# Side-chain chemistry at the interface between a minibinder and MsrA

A site that mixes aromatic rings, charged groups and exposed loop backbone poses a difficult chemical problem: a binder must cover the nonpolar surface without stranding polar groups away from water or a partner. The target here was such a site on peptide-methionine (S)-S-oxide reductase MsrA from Flavobacteriaceae, and the binder was a 67-residue miniprotein. All structures and changes in binding were computed predictions, not measurements.

Target sequence: MAVSLPIATVGAGCFWCWDAFFKNVIGVKEVTSGYMGGTVPGRPTYREVSSGLTGHAEIVRIRFQPEIISYTSLLTLFLKAHNPTISYKTQHLGSYGSQYRSVIFYQNTAQQKAAILVLKQFEKTLEPAQTLYTELAPATIFYEAETAHQNYYETNKTAAYCTNIIVPKLRWLEKQQAKKLK

Starting binder: MSEFKNRPLTEEEKKEIVRAAVKEYKEKKVPNLLKVMEKYFKLKGFKMTIEELENIHKDAVMDGLGD

Computed backbone of the complex, before any changes:
């Protein structure tokens, strides 16, 4: 059933964007927005995570059909769809931004090994002065985000955030998937 | 190196910059809030990445400061 499908867990910036994005990826069955990777015990709230002090990242949990799209392909798409060469550790924002870090949370050793290879291949495409900041860490407890954060794009399509930020990412994805179909 | 104090913005300072940007965005009907935000942060001496601006925009929505 859906519980038996493999999981990919990734984050980079706002999970509203990734929720909409991955729901439009062929082979993805379910996307759930949440929090992971923090050091503060217990279920966090959005406000607590947004402080940058819990250590949690905004992430999406993706259930996918591996016969349609591989874990390696999902990660490659993830890396291409954002700029993983930007560090959240800037002096002008303090602890703010750690919740938006580029991160891959692997579920097992096979995923860890696959992610290392994908990251190494992606690093070869970078300029010498660039650094790949994507964190690779073992998955921990997944905390599902508040209901208002699920399906944000579907319920807020005319919002400036959606029209200015999410729609262009969805347009990019549409072009990528059309190339593979032709 | 930096002409600006080597300290992070406070949460309230960040919100004040965002409020000013949102006000101009709405009053002048400018098509891209992120560019207005970039301008206002730059006036305070902060060169922001597009990623930082997108994240701040999301937080502004949750704070009721922007759309």
């Amino acid at each position: 059933m859906a519980v038996s499908l493999p999981i990919a867990t990734v984050g980079a910036g706002c999970f509203w964007c990734w929720d909409a994005f991955f729901k439009n990826v062929i082979g993805v069955k379910e996307v759930t927005s949440g929090y992971m990777g923090g050091t503060v015990p217990g279920r966090p709230t959005y406000r607590e995570v947004s402080s940058g002090l819990t250590g949690h990242a905004e992430i999406v949990r993706i259930r996918f059909q591996p016969e349609i799209i591989s874990y390696t392909s999902l990660l490659t798409l993830f890396l291409k769809a954002h700029n993983p060469t930007i560090s959240y550790k800037t002096q002008h924002l303090g602890s703010y931004g750690s919740q938006y870090r580029s991160v891959i949370f692997y579920q097992n050793t096979a995923q860890q090994k696959a992610a290392i290879l994908v990251l190494k291949q992606f690093e070869k495409t970078l300029e010498p002065a660039q650094t790949l900041y994507t964190e690779l860490a073992p998955a921990t407890i997944f905390y599902e985000a508040e209901t208002a954060h699920q399906n944000y794009y579907e319920t807020n399509k005319t919002a400036a955030y959606c029209t200015n930020i999410i729609v262009p990412k969805l347009r990019w994805l549409e072009k990528q998937q059309a190339k593979k179909l032709k | 190196m930096s002409e600006f104090k080597n300290r992070p913005l406070t949460e309230e300072e960040k919100k004040e910059i965002v409020r000013a940007a949102v006000k101009e965005y709405k009053e002048k009907k400018v098509p891209n809030l992120l560019k207005v935000m970039e301008k206002y942060f730059k006036l305070k001496g902060f060169k922001m990445t597009i990623e930082e601006l997108e994240n701040i925009h999301k937080d502004a929505v949750m704070d009721g400061l922007g759309d």

The starting binder made most of its contacts through its third helix. Its Lys58 lay against target Cys14, Trp16, Tyr46, Tyr100 and Tyr161 and formed a salt bridge with target Glu58. Binder Val61 and Met62 covered target Trp16, and binder Asp63 paired with target Arg47, while two binder loops met the target loop around His92. Each step mutated the working design, meaning the best design up to that point.

## The target's Ile165 helix and His92 loop

In the first step, P31K and L34M left predicted binding where it was. Binder Lys31 formed a backbone hydrogen bond to target Asn164, which proline had only grazed, and Met34 rested on target Ile165 as leucine had. Binder Asp59 lost its packing against target Tyr100. The exchange brought no evident advantage, and neither mutation was kept.

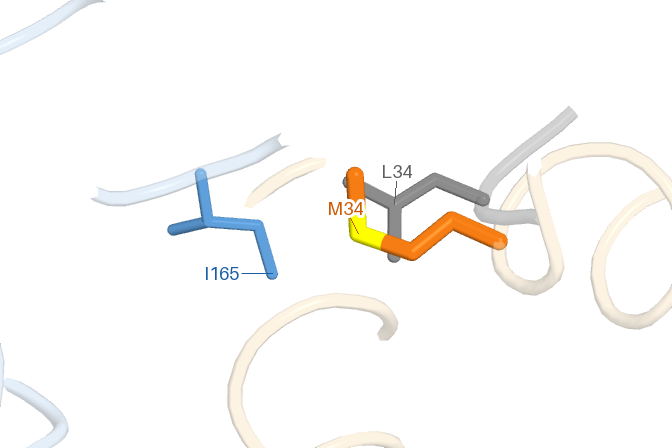
L34M beside target Ile165, with the old side chain in gray, the new one in orange and the target in blue. Only one of the repeated predictions is pictured each time, with dashes for its possible hydrogen bonds; only those that persist from model to model count as bonds in the text.

For N55H, H57F and G66L together, the prediction was, in a word, better. Binder Phe57 kept histidine's contacts with target Ala160, Tyr161 and Ile165 and added Asn164; a nonpolar ring plausibly suited this largely hydrophobic surface. Binder His55 gave up a backbone hydrogen bond to target Tyr96 but reached Leu93 as well as Tyr100, whereas binder Leu66 only brushed target Ala160. The backbones of binder Pro31 and Leu33 also gained hydrogen bonds to target Asn164, although Asp59 lost one to target Tyr46. No single mutation could be credited, and all three entered the working design.

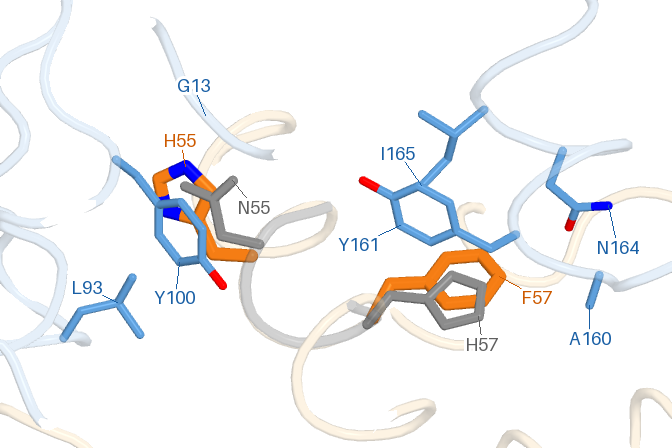
H57F and N55H with target Leu93, Tyr100, Ala160, Tyr161, Asn164 and Ile165.

Once the binder acquired N6S, L33Y and F57M, the complex was predicted to be less stable. Each position kept its target partners: Gln91 for Ser6, Asn164 for the Tyr33 backbone, and the patch around Tyr161 for Met57. Elsewhere, binder Pro31 lost its hydrogen bond to target Asn164, and binder Glu54 its salt bridge with target Lys169. Flexible methionine may have covered the patch less well than a ring, but its effect was not isolated. The set was discarded.

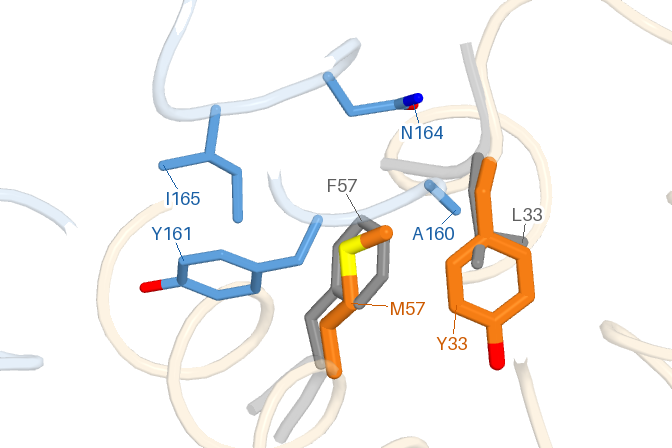
F57M and L33Y with target Ala160, Tyr161, Asn164 and Ile165.

The variant carrying V30L, M48L and T49P seemed, as modelled, to bind more strongly than the working design, and replaced it. Binder Leu48 lay against target His92 as methionine had, Pro49 came within marginal reach of the same residue, and Leu30 made no lasting target contact. Binder Leu9 and Phe46 actually lost their packing against that histidine, so the contacts did not explain the gain.

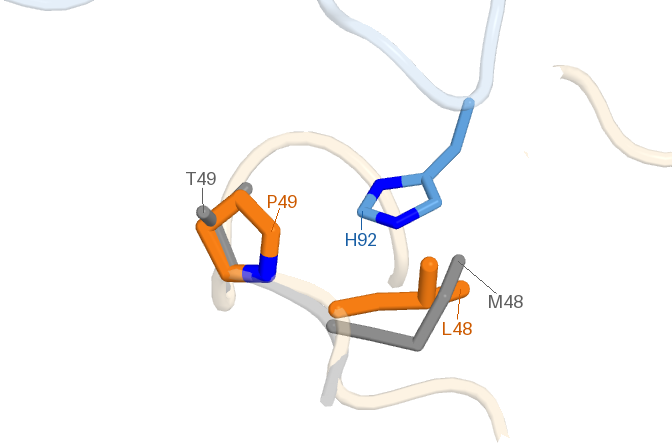
M48L and T49P beside target His92.

## The target's Trp16 patch and the periphery

Placed in the working design, E11F, K14L and M62E shifted predicted binding sharply for the worse and were dropped. The first two removed faint contacts between the binder's first helix and target Tyr96. Binder Glu62 still met target Trp16 and Tyr46, but no longer reached His149 as methionine had. Pressing a carboxylate against aromatic rings costs hydration without supplying a countercharge, which was a likely contributor, though the other mutations may have shared the blame.

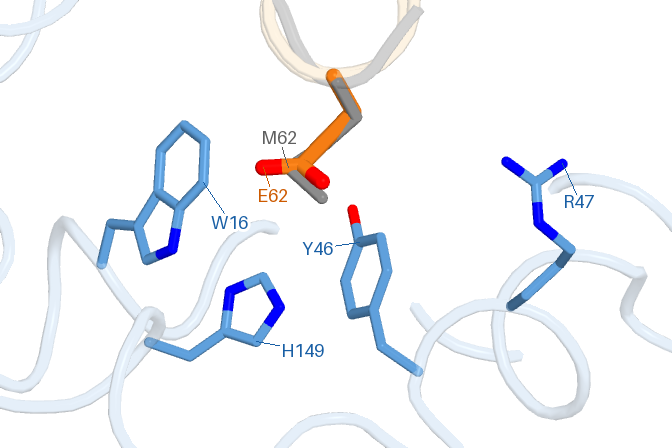
M62E with target Trp16, Tyr46, Arg47 and His149.

The computed verdict on M62W alone was simply worse. Binder Trp62 retained target Trp16, Tyr46 and His149 and added Ala148, while binder Lys58 gained a hydrogen bond to target Tyr46. More contact therefore did not mean a better design. Methionine, which was retained, probably adapted to this patch more easily than a bulky, rigid indole.

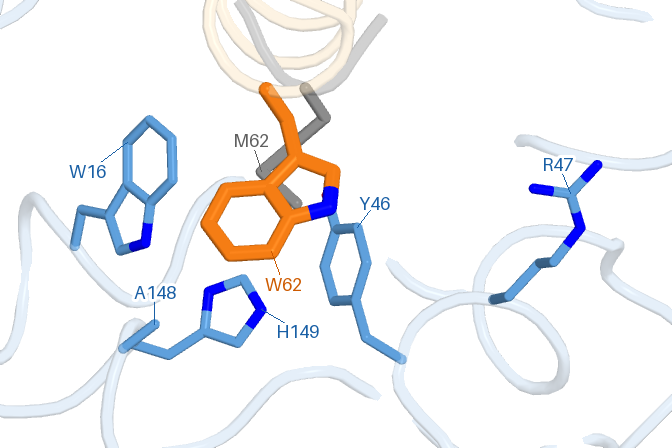
M62W with target Trp16, Tyr46, Arg47, Ala148 and His149.

With E11D and P31E, the complex was expected to be about as stable as before. The shorter binder Asp11 lost a glancing contact with target Tyr96, and Glu31 made a backbone hydrogen bond to target Asn164. Lysine had made the same bond with a similar result, suggesting that charge mattered little at binder position 31. Neither mutation was adopted.

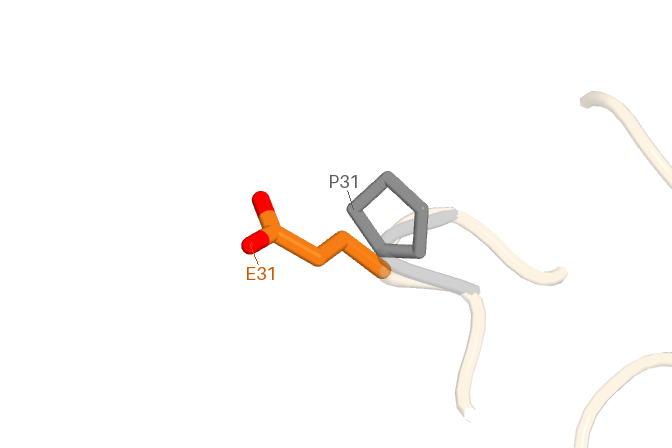
P31E, with no target residue close enough to be drawn.

The E16K variant appeared in the prediction to bind about as strongly as the working design, and was set aside. Neither side chain at this first-helix position engaged the target, consistent with a tolerated charge reversal. Elsewhere, binder Pro31 regained its backbone bond to target Asn164, and binder His55 slipped off target Leu93.

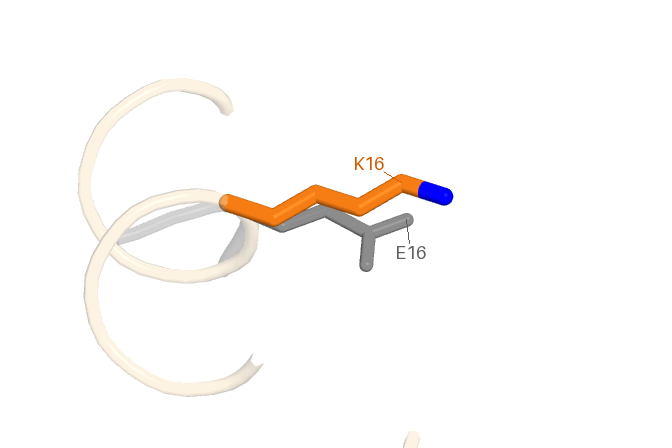
E16K, with no target residue near enough to show.

Introducing M1G left computed binding essentially unchanged. The binder's first residue had no persistent target contact as either methionine or glycine. Binder His55 again lost target Leu93, apparently at little cost, and the working design stayed as it was.

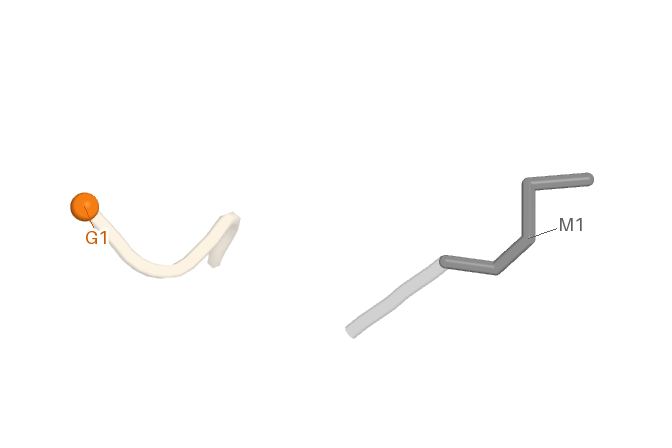
M1G, with the old binder laid onto the new pose and no target residue close enough to be drawn.

## The face of the binder's third helix

Taken together, E51Q, F57N and K58H were predicted to be far worse and were rejected. The binder could not be placed reliably on the target, so only the former contacts could guide interpretation. Binder Glu51 had skimmed target Asn83 and Ile86, Phe57 had covered the target's Tyr161 patch, and Lys58 had paired with target Glu58. Histidine is shorter than lysine and mostly uncharged, and asparagine is small and polar, so two anchors may have been removed at once.

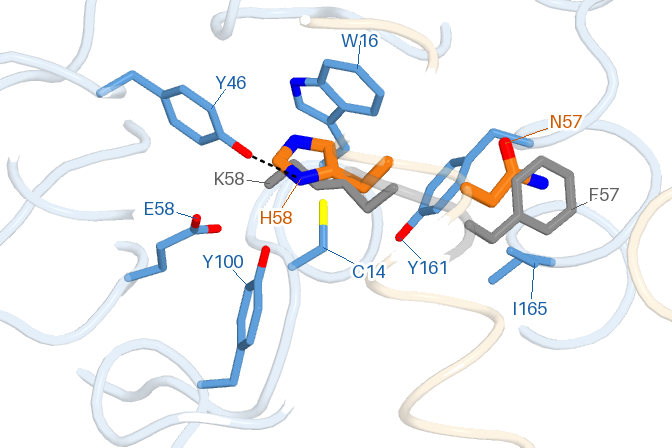
K58H and F57N with target Cys14, Trp16, Tyr46, Glu58, Tyr100, Tyr161 and Ile165.

When the binder acquired E51L alone, the modelled complex became much less stable. Glutamate had lightly touched target Asn83 and Ile86, whereas leucine grazed only Ile86. Binder Asp59 lost its hydrogen bond to target Tyr100, and new contacts with target Gln91 and His92 did not compensate. Such modest changes hardly explained so large a penalty, although a polar group may have been needed near target Asn83. Binder Glu51 was retained.

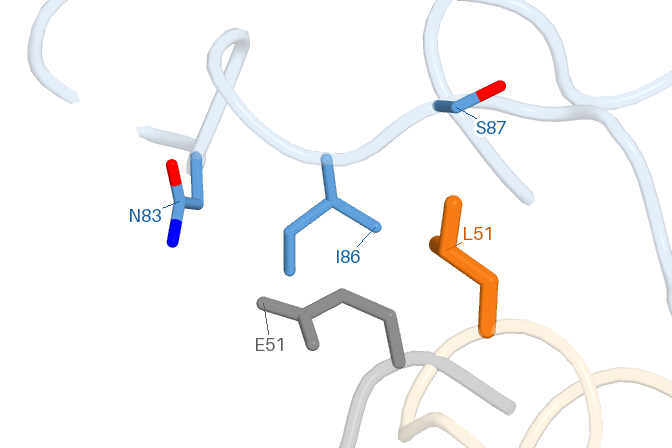
E51L beside target Asn83, Ile86 and Ser87.

The variant with L9Y, F57Q and V61Y was predicted to bind far less strongly than the working design, and yielded no dependable arrangement of the complex. Previously, binder Leu9 had shared a backbone hydrogen bond with target His92, and Val61 had rested on target Trp16. Tyrosine may have crowded either position, while glutamine removed the ring from binder position 57. These causes could not be separated, and none of the mutations was kept.

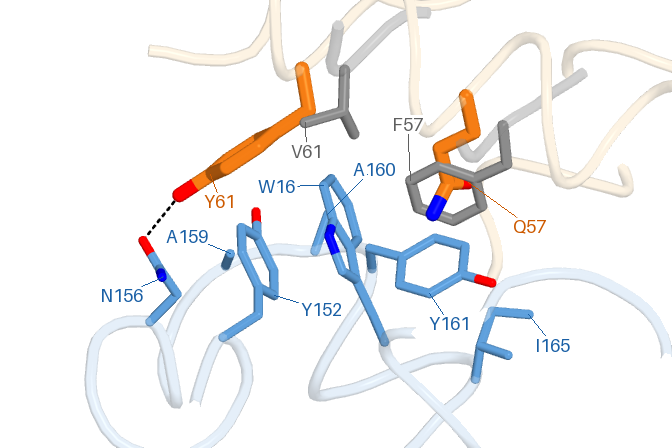
F57Q and V61Y with target residues including Trp16, Tyr152, Ala160, Tyr161 and Ile165.

## Along the target's Leu93 loop

Adding P8S and P31Y moved predicted binding in an unfavorable direction. Binder Ser8 formed a hydrogen bond to the backbone of target His92, and the Tyr31 backbone formed one to target Asn164, where both prolines had made only slight contact. Binder His55 lost target Leu93, but that had also happened in neutral steps. The contacts offered no clear cause, and the pair was discarded.

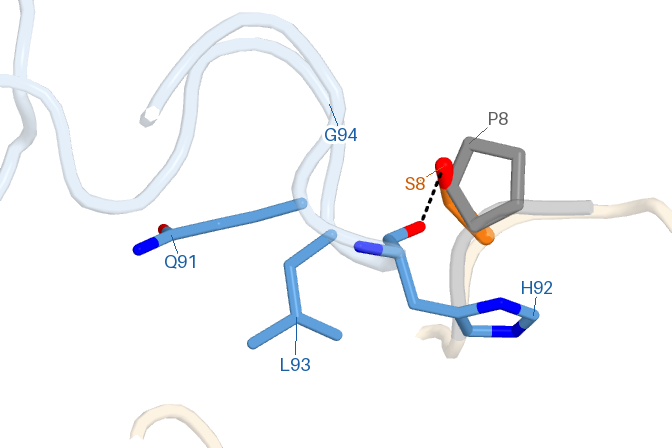
P8S beside target Gln91, His92, Leu93 and Gly94.

For P8S paired with Y40R, the one-word prediction was better, and both joined the working design. Binder Ser8 now only skirted target His92 and Leu93, and position 40 made no steady target contact before or after. Binder Glu52 even lost its hydrogen bond to target His92, leaving the gain unexplained. Since this step and the previous one shared P8S, the difference suggested a benefit from Y40R, a cost from P31Y, or both.

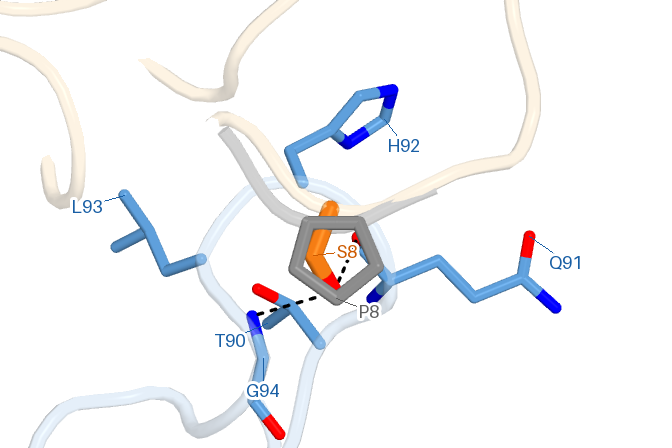
P8S with target Thr90, Gln91, His92, Leu93 and Gly94.

With L48N in the binder, the complex was computed to be far less stable. Binder Leu48 had no steady target contact at this stage, whereas Asn48 lay against target Leu93, as did binder Leu9 and Phe41. Binder Lys14 also gained a hydrogen bond to target Ser95. These additions did not account for the loss. Leucine, like methionine before it, may have supported the binder's own hydrophobic packing in a way that an amide could not, and it was retained.

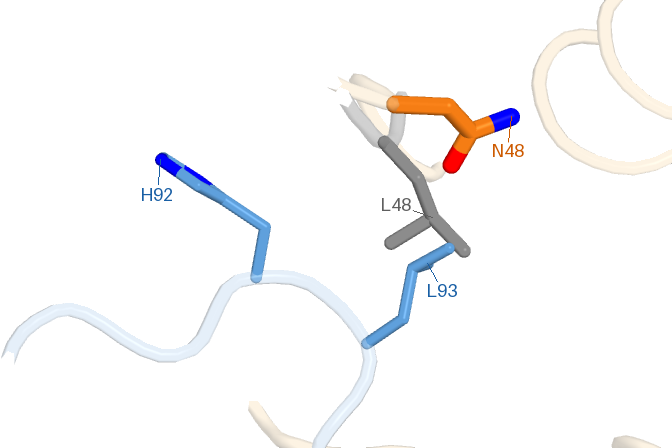
L48N beside target His92 and Leu93.

The K47R variant seemed, by prediction, to bind more strongly than the working design, and was carried forward. Lysine had made no lasting target contact, while binder Arg47 just reached target Leu93, and binder Glu52 recovered its hydrogen bond to target His92. The gain belonged to this single mutation, but with no new salt bridge it may have arisen indirectly, from better seating of the facing loops.

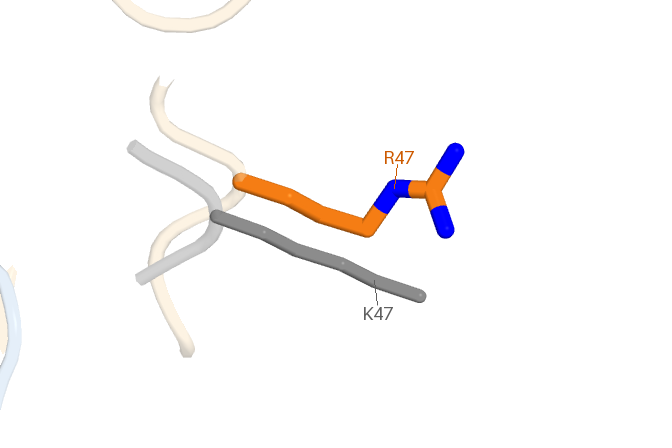
K47R in the binder, with no target residue close enough to be drawn.

Placed in the working design, L48M, H55I and K58H shifted predicted binding very unfavorably and altered the binder's pose. Binder His58 kept lysine's packing partners and formed a hydrogen bond to target Tyr46, but lost the salt bridge with target Glu58. Binder Ile55 lost histidine's hydrogen bond to the target Ser95 backbone and settled against target Gly13, Tyr88, Leu93 and Tyr100. Binder Met48 met target His92 instead of Leu93 and Gly94, and the backbone bond from binder Leu9 likewise moved from target Leu93 to His92. Losing the charge pair was a plausible cause, although K58H was never tested alone. The set was rejected.

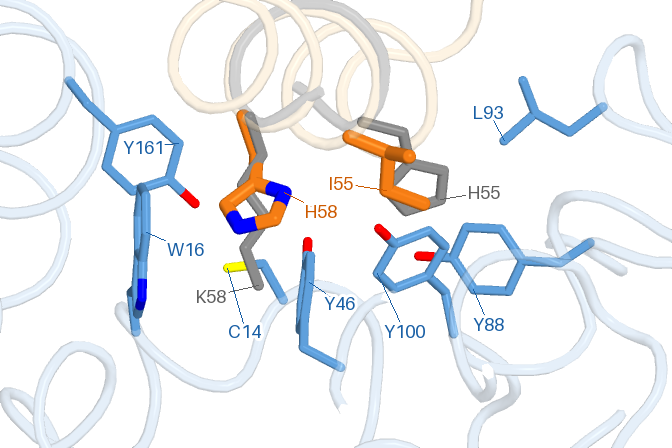
K58H and H55I with target Cys14, Trp16, Tyr46, Tyr88, Leu93, Tyr100 and Tyr161.

## The interface as a whole

The best design carried P8S, V30L, Y40R, K47R, M48L, T49P, N55H, H57F and G66L. Its predicted binding was far better than that of the starting binder, and its interface was modelled with confidence.

Final binder: MSEFKNRSLTEEEKKEIVRAAVKEYKEKKLPNLLKVMEKRFKLKGFRLPIEELEHIFKDAVMDGLLD

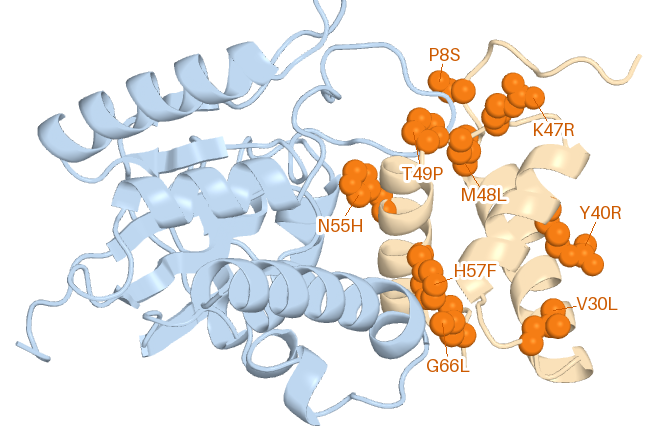
The final complex, with the target in pale blue, the binder in pale orange and the side chains that differ from the start as orange spheres.

The predictions favored a binder whose third helix carried the interface. Its Lys58 offered a long aliphatic chain to the target's aromatic residues and a positive charge to target Glu58. Binder Phe57 covered the target surface around Tyr161 and Ile165, while compact Val61 and flexible Met62 lay on target Trp16. Polar binder residues surrounded this center: Glu51 bonded to target Asn83, Glu52 and His55 to the target loop around Ser95, and Asp59 to target Tyr100. Binder Glu54 and Asp63, neither of which was varied, paired with target Lys169 and Arg47, respectively.

At the edges, the predictions favored hydrophobic Leu48 and neighboring Arg47 in the binder, with backbone hydrogen bonds from binder positions 9, 31 and 33 to target Leu93 or Asn164. Single mutations argued against asparagine at binder position 48, leucine at 51 and tryptophan at 62. Combined mutations argued, less directly, against an acid at 62, histidine at 58, tyrosine at 61 and loss of the ring at 57. Overall, the predictions favored side chains matched in size and polarity to their surroundings over those that merely added contacts.